# Designing a minibinder against a plasmid maintenance system killer protein

The target is a plasmid maintenance system killer protein from the Terrabacteria group.

Target sequence: MEIIYDDNEVEKVFNDFEMMKRKKGAEITRKIKNRYDILVAAINFMEYLNITPGKPHALQQNRKGQYAVSVDKNKRLIIEPITDNNDLSPKALEKCEKVIIKGVIDYHGGKETTYIP

Starting binder: MKVKILLFELARQGLTFEEWAKKGKEEMPEFFAEGSSYPALRNPDVLFLIYEAYMNSEDGEEEYQELKN

Backbone model:
């Protein structure tokens, strides 16, 4: 799929996995890259949700329209599908070939903090 | 879903990637057939990424328990 980034800081990190490894460590970077490489290879977002390890799922409330996939116990890759009229039905997601990577969020004790950028 | 359940269960058997992929295709041919809704599953690079995730981490365990229940 076509991947764009939420801002330049997210783009810098996802365009340089060696820098990500230096800043965040090899183990977490390998898992993030695993989820990223499947996202690149998947034909549409519905396929991505159905095949990707890490319990990809829709988010709610302040992140409605965004999806999370686990990269470790507490960290999630956040992805927003681009669809017509913000349609998130399975049929619309089967037509979705463009996504926004928002970053990686760390969830601790019911709080979220930005992990990447 | 059924394909993830089976692929995770097969990964826990200590199979090589080739054995895992062959067994998955034999047990669930409908997901790998030409014209299925999952064309990425016929891409060996994608299959290896799924295999790697399930073999080398806890990534599949939580989802597996939820799908089984």
């Amino acid at each position: 799929m076509e991947i764009i980034y939420d801002d330049n800081e997210v783009e810098k990190v996802f365009n340089d996995f060696e820098m990500m490894k230096r800043k965040k460590g090899a183990e977490i970077t390998r898992k993030i890259k695993n989820r990223y490489d499947i996202l690149v290879a998947a034909i549409n977002f519905m396929e991505y949700l159905n095949i990707t390890p890490g319990k990809p799922h829709a988010l709610q409330q302040n992140r409605k329209g965004q999806y999370a996939v686990s990269v470790d116990k507490n960290k999630r890759l956040i992805i927003e599908p681009i669809t017509d009229n913000n349609d998130l039905s399975p049929k619309a997601l089967e037509k979705c070939e463009k996504v926004i990577i928002k970053g990686v969020i760390d969830y601790h004790g019911g709080k979220e903090t930005t992990y990447i950028p | 879903m059924k394909v993830k359940i089976l692929l995770f269960e097969l990964a826990r058997q200590g199979l090589t990637f080739e054995e895992w992929a062959k067994k998955g295709k034999e047990e669930m041919p409908e997901f790998f057939a030409e014209g299925s809704s999952y064309p990425a599953l016929r891409n060996p690079d994608v299959l290896f990424l799924i295999y790697e995730a399930y073999m080398n981490s806890e990534d599949g365990e939580e989802e597996y328990q939820e799908l089984k229940n």

The effect of each swap is inferred from a prediction of the complex, so structures and outcomes alike are computed rather than measured.

1. What does Y38K/E63Q do to the starting binder, our first reference? Predicted affinity decreases, and the mutant is dropped. In a binder loop, K38 rests against target N50 as the tyrosine did. In helix 4, Q63 still touches target K55 but loses the hydrogen bond to its backbone, and binder D59 loses its salt bridge to target R35. These lost polar contacts may contribute, though neither swap can be blamed alone.

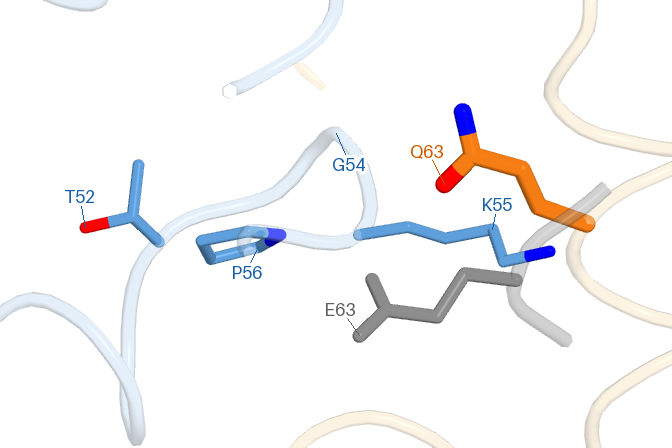
E63Q beside target T52, G54, K55 and P56, with the old side chain in gray, the new one in orange and the target's residues in blue. In every panel, a dashed line is a polar contact in that particular model; some don't hold up in repeat predictions, and the text doesn't count them.

2. How does Y54W/E62D fare? The pair is predicted to be tolerated, with no clear gain, so the reference stays. In the binder's helix 3, tryptophan lies against target P53 just as tyrosine did, which suggests that either aromatic ring suits the proline. Binder position 62, in helix 4, makes no lasting contact with the target as either acid.

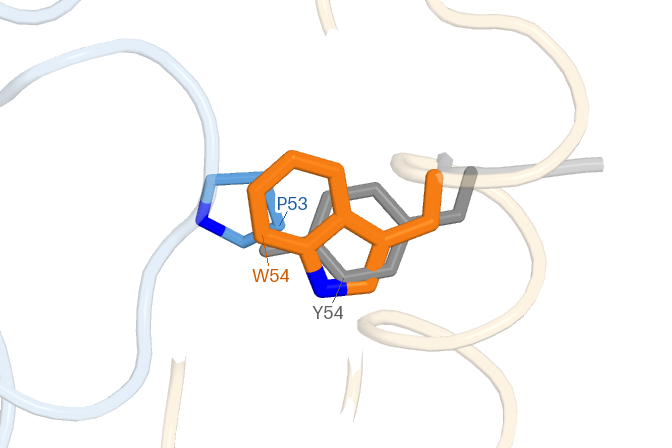
Y54W next to target P53.

3. What happens with A40R/L49E? Predicted affinity is about unchanged, and neither swap is kept. The binder's loop residue R40 reaches target A41 and I43 but gives up alanine's backbone hydrogen bond to target E47. In helix 3, E49 hydrogen-bonds to target N34, yet it loses leucine's contact with target I38 and brings a negative charge close to target D37. The gains and losses may cancel.

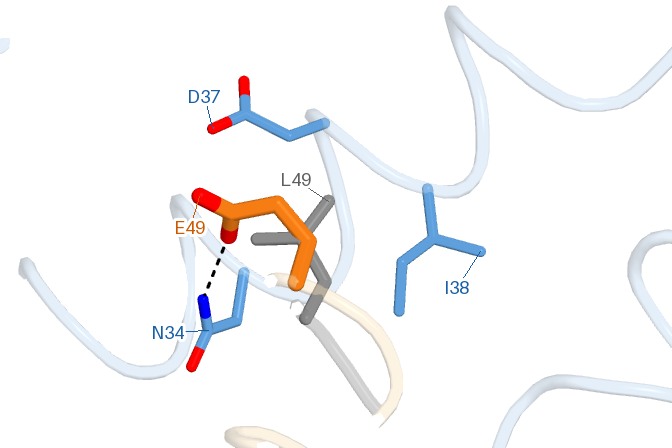
L49E with target N34, D37 and I38.

4. Does N56D/E63A make a difference? It is computed to be roughly neutral, leaving the reference in place. In helix 3, binder D56 turns a glancing contact with target R30 into a salt bridge. Binder A63 cannot make glutamate's hydrogen bond to the backbone of target K55 and hardly reaches that residue. Either the new bridge compensates, or the old bond matters little in this design.

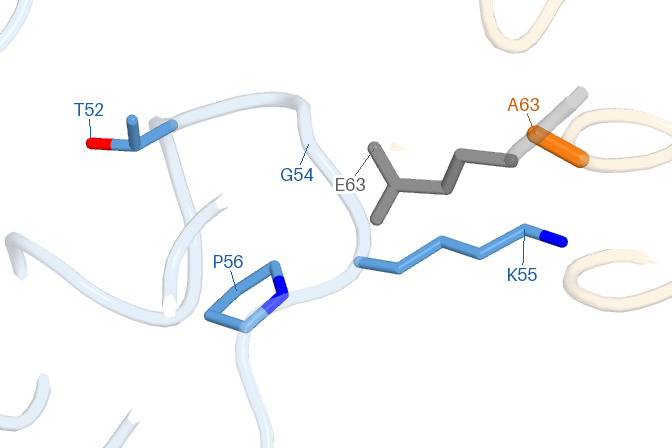
E63A near target T52, G54, K55 and P56.

5. What comes of E27L/E52D/G60S? Predicted affinity increases greatly, and this mutant becomes the reference. In helix 3, binder E52 only grazed target R30 and N34, whereas the shorter D52 forms a salt bridge with R30. Binder V3, V46 and I50 also gain contacts with target N50, A41 and I51, respectively. Binder positions 27 (helix 2) and 60 (helix 4) have no stable target contact before or after. The bridge is a plausible contributor, but the three swaps arrive together and their effects cannot be separated.

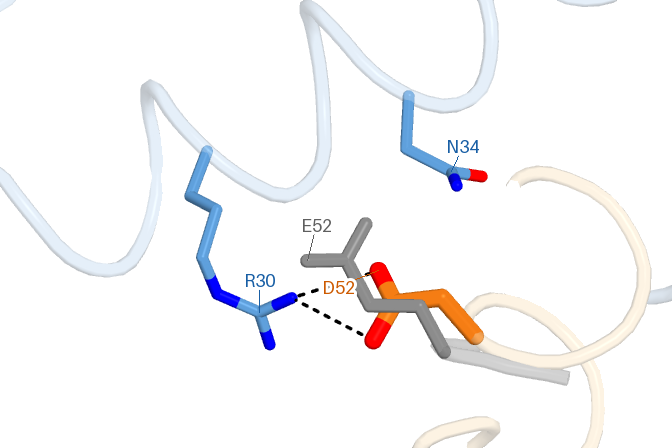
E52D with target R30 and N34.

6. How does the new reference respond to S37A/Y38W/I50V? The swaps are predicted to impair binding and are set aside. In the binder's loop, position 37 still just brushes target E47, while the larger W38 touches both E47 and target N50. In helix 3, V50 scarcely reaches target I51, which isoleucine pressed against. Shortening that hydrophobic side chain may cost more than the bigger ring adds.

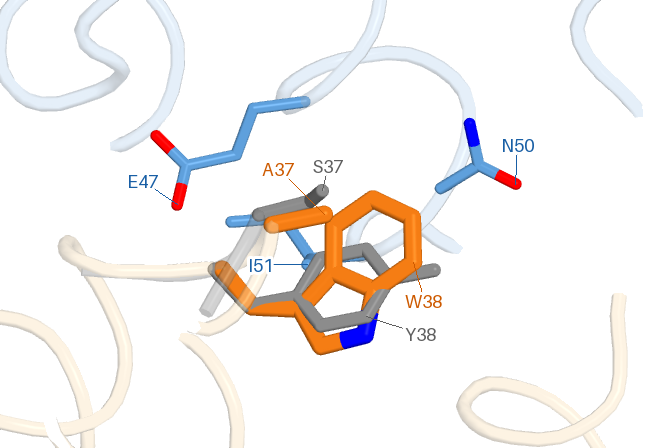
Y38W and S37A beside target E47, N50 and I51.

7. What is the effect of K4R/E58S? It is computed to be unfavorable. In helix 1, binder K4 hydrogen-bonds to the backbone of target L49 and T52. Arginine keeps the charge but loses those bonds, lying against target N50, I51 and P56. In a binder loop, S58 stays beside target D72 but lacks glutamate's salt bridge to target K31 and its bond to the backbone of target K73. Either set of losses could explain the result.

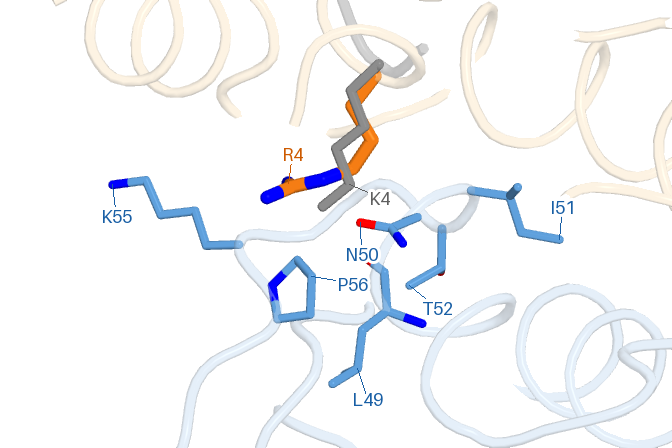
K4R among target L49, N50, I51, T52, K55 and P56.

8. Where does K4V/Y38F lead? Predicted affinity decreases sharply. Binder V4 touches target I51 but has no amino group to offer the backbone of target L49 and T52. Binder F38 keeps the contact with target N50 and adds target E47. Since arginine lost the same hydrogen bonds, lysine looks particularly well suited to position 4, although neither mutant changes it alone.

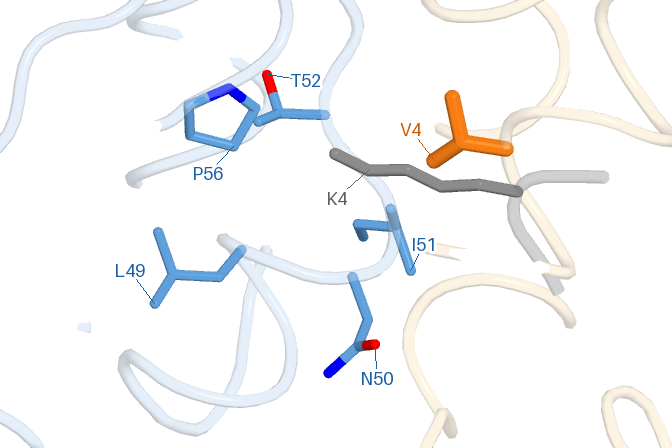
K4V with target L49, N50, I51, T52 and P56.

9. What about F8K/D52E/S57A? This mutant is predicted to be damaging. In helix 1, binder F8 sat against target P53, and lysine makes no lasting contact in its place. Returning binder position 52 to glutamate removes the salt bridge to target R30, while the loop residue A57 touches target P53 as serine did. The missing ring and the missing bridge are both candidate causes.

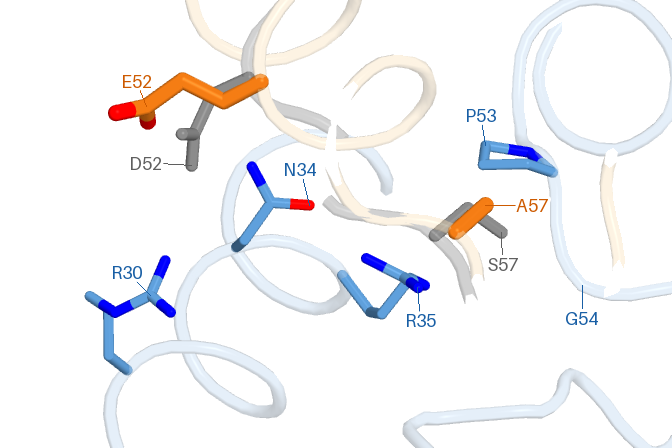
S57A and D52E with target R30, N34, R35, P53 and G54.

10. How does F8Y/E62H compare with the reference? It is predicted to impair binding severely. Tyrosine adds only a hydroxyl, yet binder position 8 no longer holds its contact with target P53. Binder E62 forms a salt bridge with target K55 in the current reference, and the mostly uncharged histidine only skims that lysine. Together the swaps may loosen the binder's hold on this target loop.

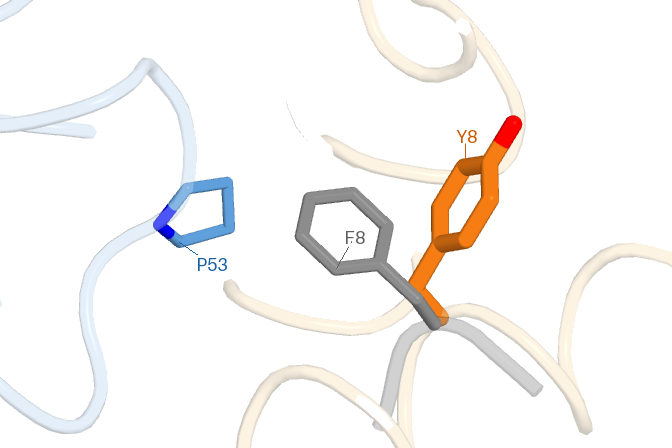
F8Y and target P53.

11. What follows from P39F/V46Y/E62W? A large decrease in affinity is predicted. The binder's loop residue P39 nestled against target I43 and E47, and phenylalanine loses both. In helix 3, Y46 keeps valine's contact with target A41, adds target A42 and hydrogen-bonds to target E47. Binder W62 touches target K55 but cannot pair with its charge, and binder K4 loses its bond to the backbone of target L49. The added bulk seems not to replace what it disrupts.

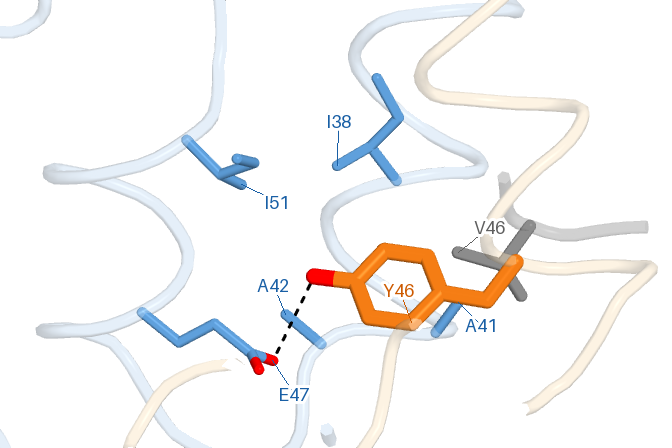
V46Y among target I38, A41, A42, E47 and I51.

12. How does Y38D/N56Q/S57V turn out? The combination is computed to be unfavorable. Binder Q56 gains contacts with target K31 and N34 and a hydrogen bond to target R35, and V57 remains on target P53. However, binder D38 leaves target N50 for I43 and sits near the acidic target E47, while neighboring binder P39 loses its contacts. Charge repulsion may be displacing this loop.

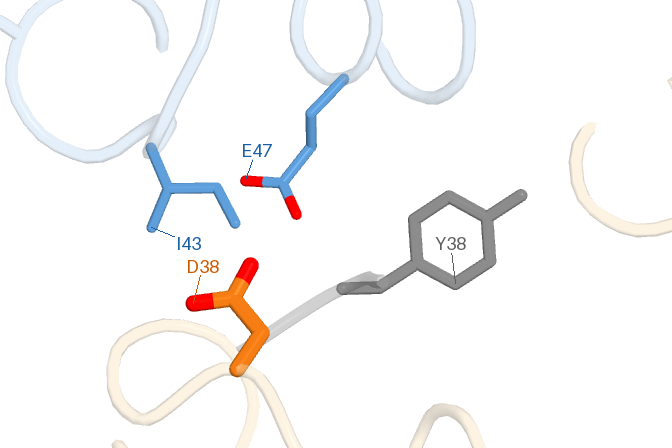
Y38D near target I43 and E47, with the old binder laid onto the new pose.

13. What does L7I/E63Y bring? It is predicted to be strongly damaging. In helix 1, binder L7 had only a faint contact with target I51, and isoleucine has no steady one. Binder E63 hydrogen-bonds to the backbone of target G54 and K55 in this reference, whereas tyrosine merely leans on K55. Alanine was tolerated here in an earlier background, so the trouble may involve the ring's bulk or the swap at position 7, beyond the lost bonds.

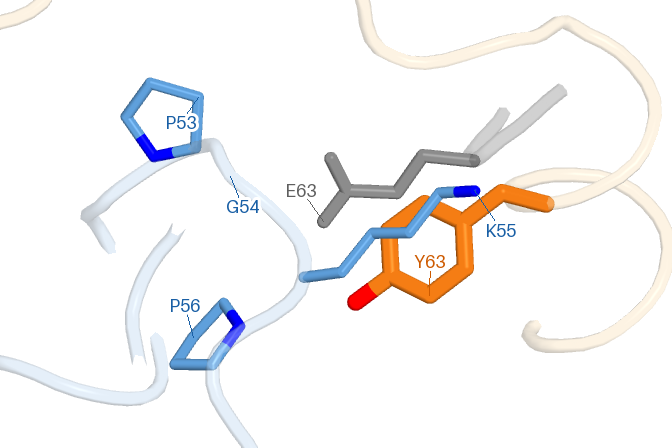
E63Y beside target P53, G54, K55 and P56.

14. Does L49A/I50L/E63L shift the prediction? Yes, computed affinity decreases steeply. Binder A49 loses leucine's packing against target D37 and I38, along with the backbone hydrogen bond to target N34. Binder L50 moves from target I51 to I38, and L63 touches target K55 without bonding to the backbone there. Helices 3 and 4 both give up contacts, so the damage may be shared.

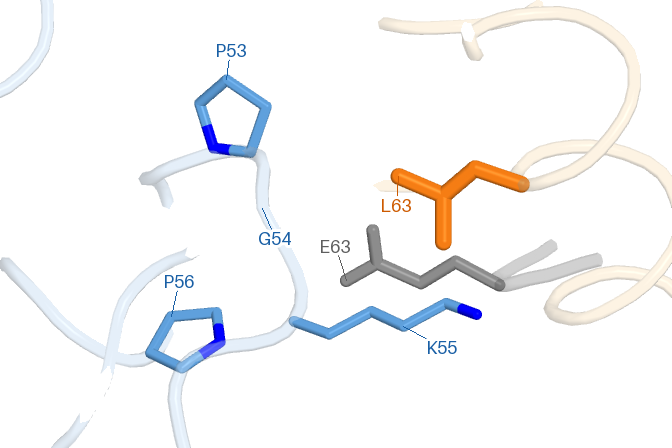
E63L with target P53, G54, K55 and P56.

15. What is the result of L49R/D52Q/N56W? The mutant is predicted to be tolerated but does not replace the reference. Binder R49 keeps the backbone bond to target N34 and forms a salt bridge with target D37, though it approaches the positive target K33. Binder Q52 loses the bridge to target R30, while W56 settles against that arginine. The D52 bridge thus appears dispensable, at least when other contacts come in.

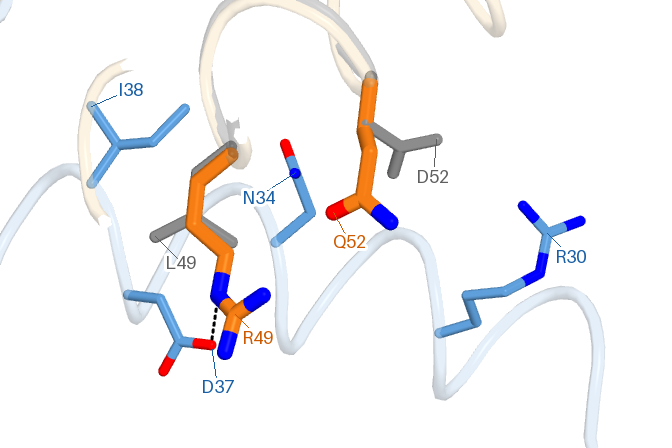
L49R and D52Q with target R30, N34, D37 and I38.

16. And W20F/A21S? These swaps are predicted to improve binding, and the mutant becomes the reference. Both lie in the binder's helix 2, where one shrinks an aromatic side chain and the other adds a hydroxyl. Neither position has a stable contact with the target before or after, so the contacts do not explain the gain.

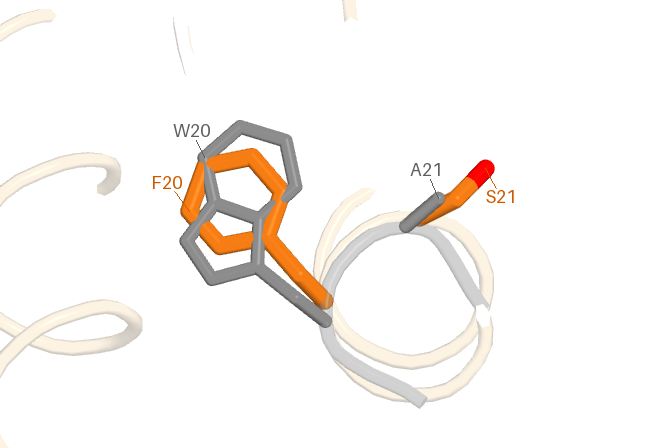
W20F and A21S, with no target residue close enough to be drawn.

17. How does A40S/V46A/L49A fare against that reference? Predicted affinity decreases, and the swaps are not kept. Binder S40 adds hydrogen bonds to target E47 and the backbone of target A41. Meanwhile, binder A46 hardly reaches A41, and A49 keeps target D37 but loses target I38 and the backbone bond to target N34. The new polar contacts apparently fail to offset trimming the face of helix 3.

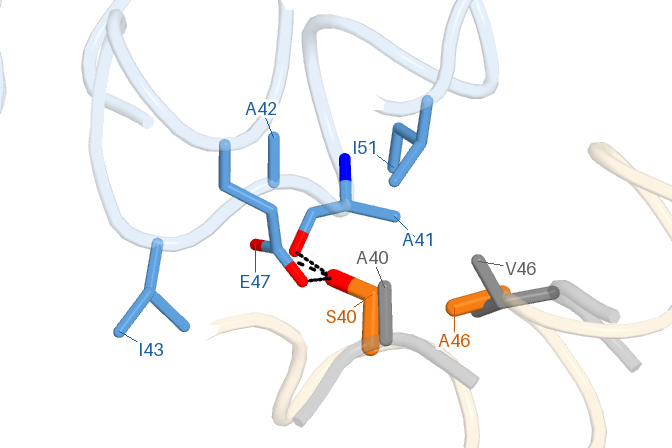
A40S and V46A with target A41, A42, I43, E47 and I51.

The best design overall is mutant 16, which carries W20F/A21S/E27L/E52D/G60S. It is predicted to bind far better than the starting binder, and its interface is modelled with confidence.

Final binder: MKVKILLFELARQGLTFEEFSKKGKELMPEFFAEGSSYPALRNPDVLFLIYDAYMNSEDSEEEYQELKN

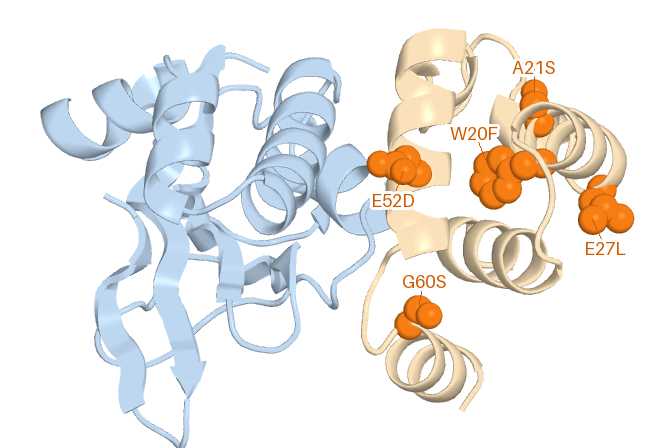
The whole final complex, with the target in pale blue, the binder in pale orange and the side chains that differ from the start as orange spheres.

What does this target want from a binder? Every mutant combines swaps, so the lessons for single positions are inferences. The predictions favor a close hold on the target's stretch from L49 to K55. Binder K4 and E63 hydrogen-bond to its backbone, V3 and Y38 cover target N50, I50 meets target I51, and E66 pairs with target K55. Binder A53, Y54 and S57 surround target P53, with tryptophan also tolerated at 54. Keeping phenylalanine at binder position 8 and an acid at 62 is favored too.

Elsewhere, the predictions favor binder P39 against target I43 and E47, valine at 46 against target A41, and glutamate at 58 beside target K31. Binder position 49 seems to need reach more than a particular charge: leucine, glutamate and arginine are all accommodated, while both mutants with alanine fall behind. Aspartate at 52, near target R30, accompanies the largest predicted gain, though it appears replaceable.

The predictions argue against replacing binder K4, putting an acid at 38 near target E47, placing tyrosine or leucine at 63, and trimming the side chains at 46, 49 and 50.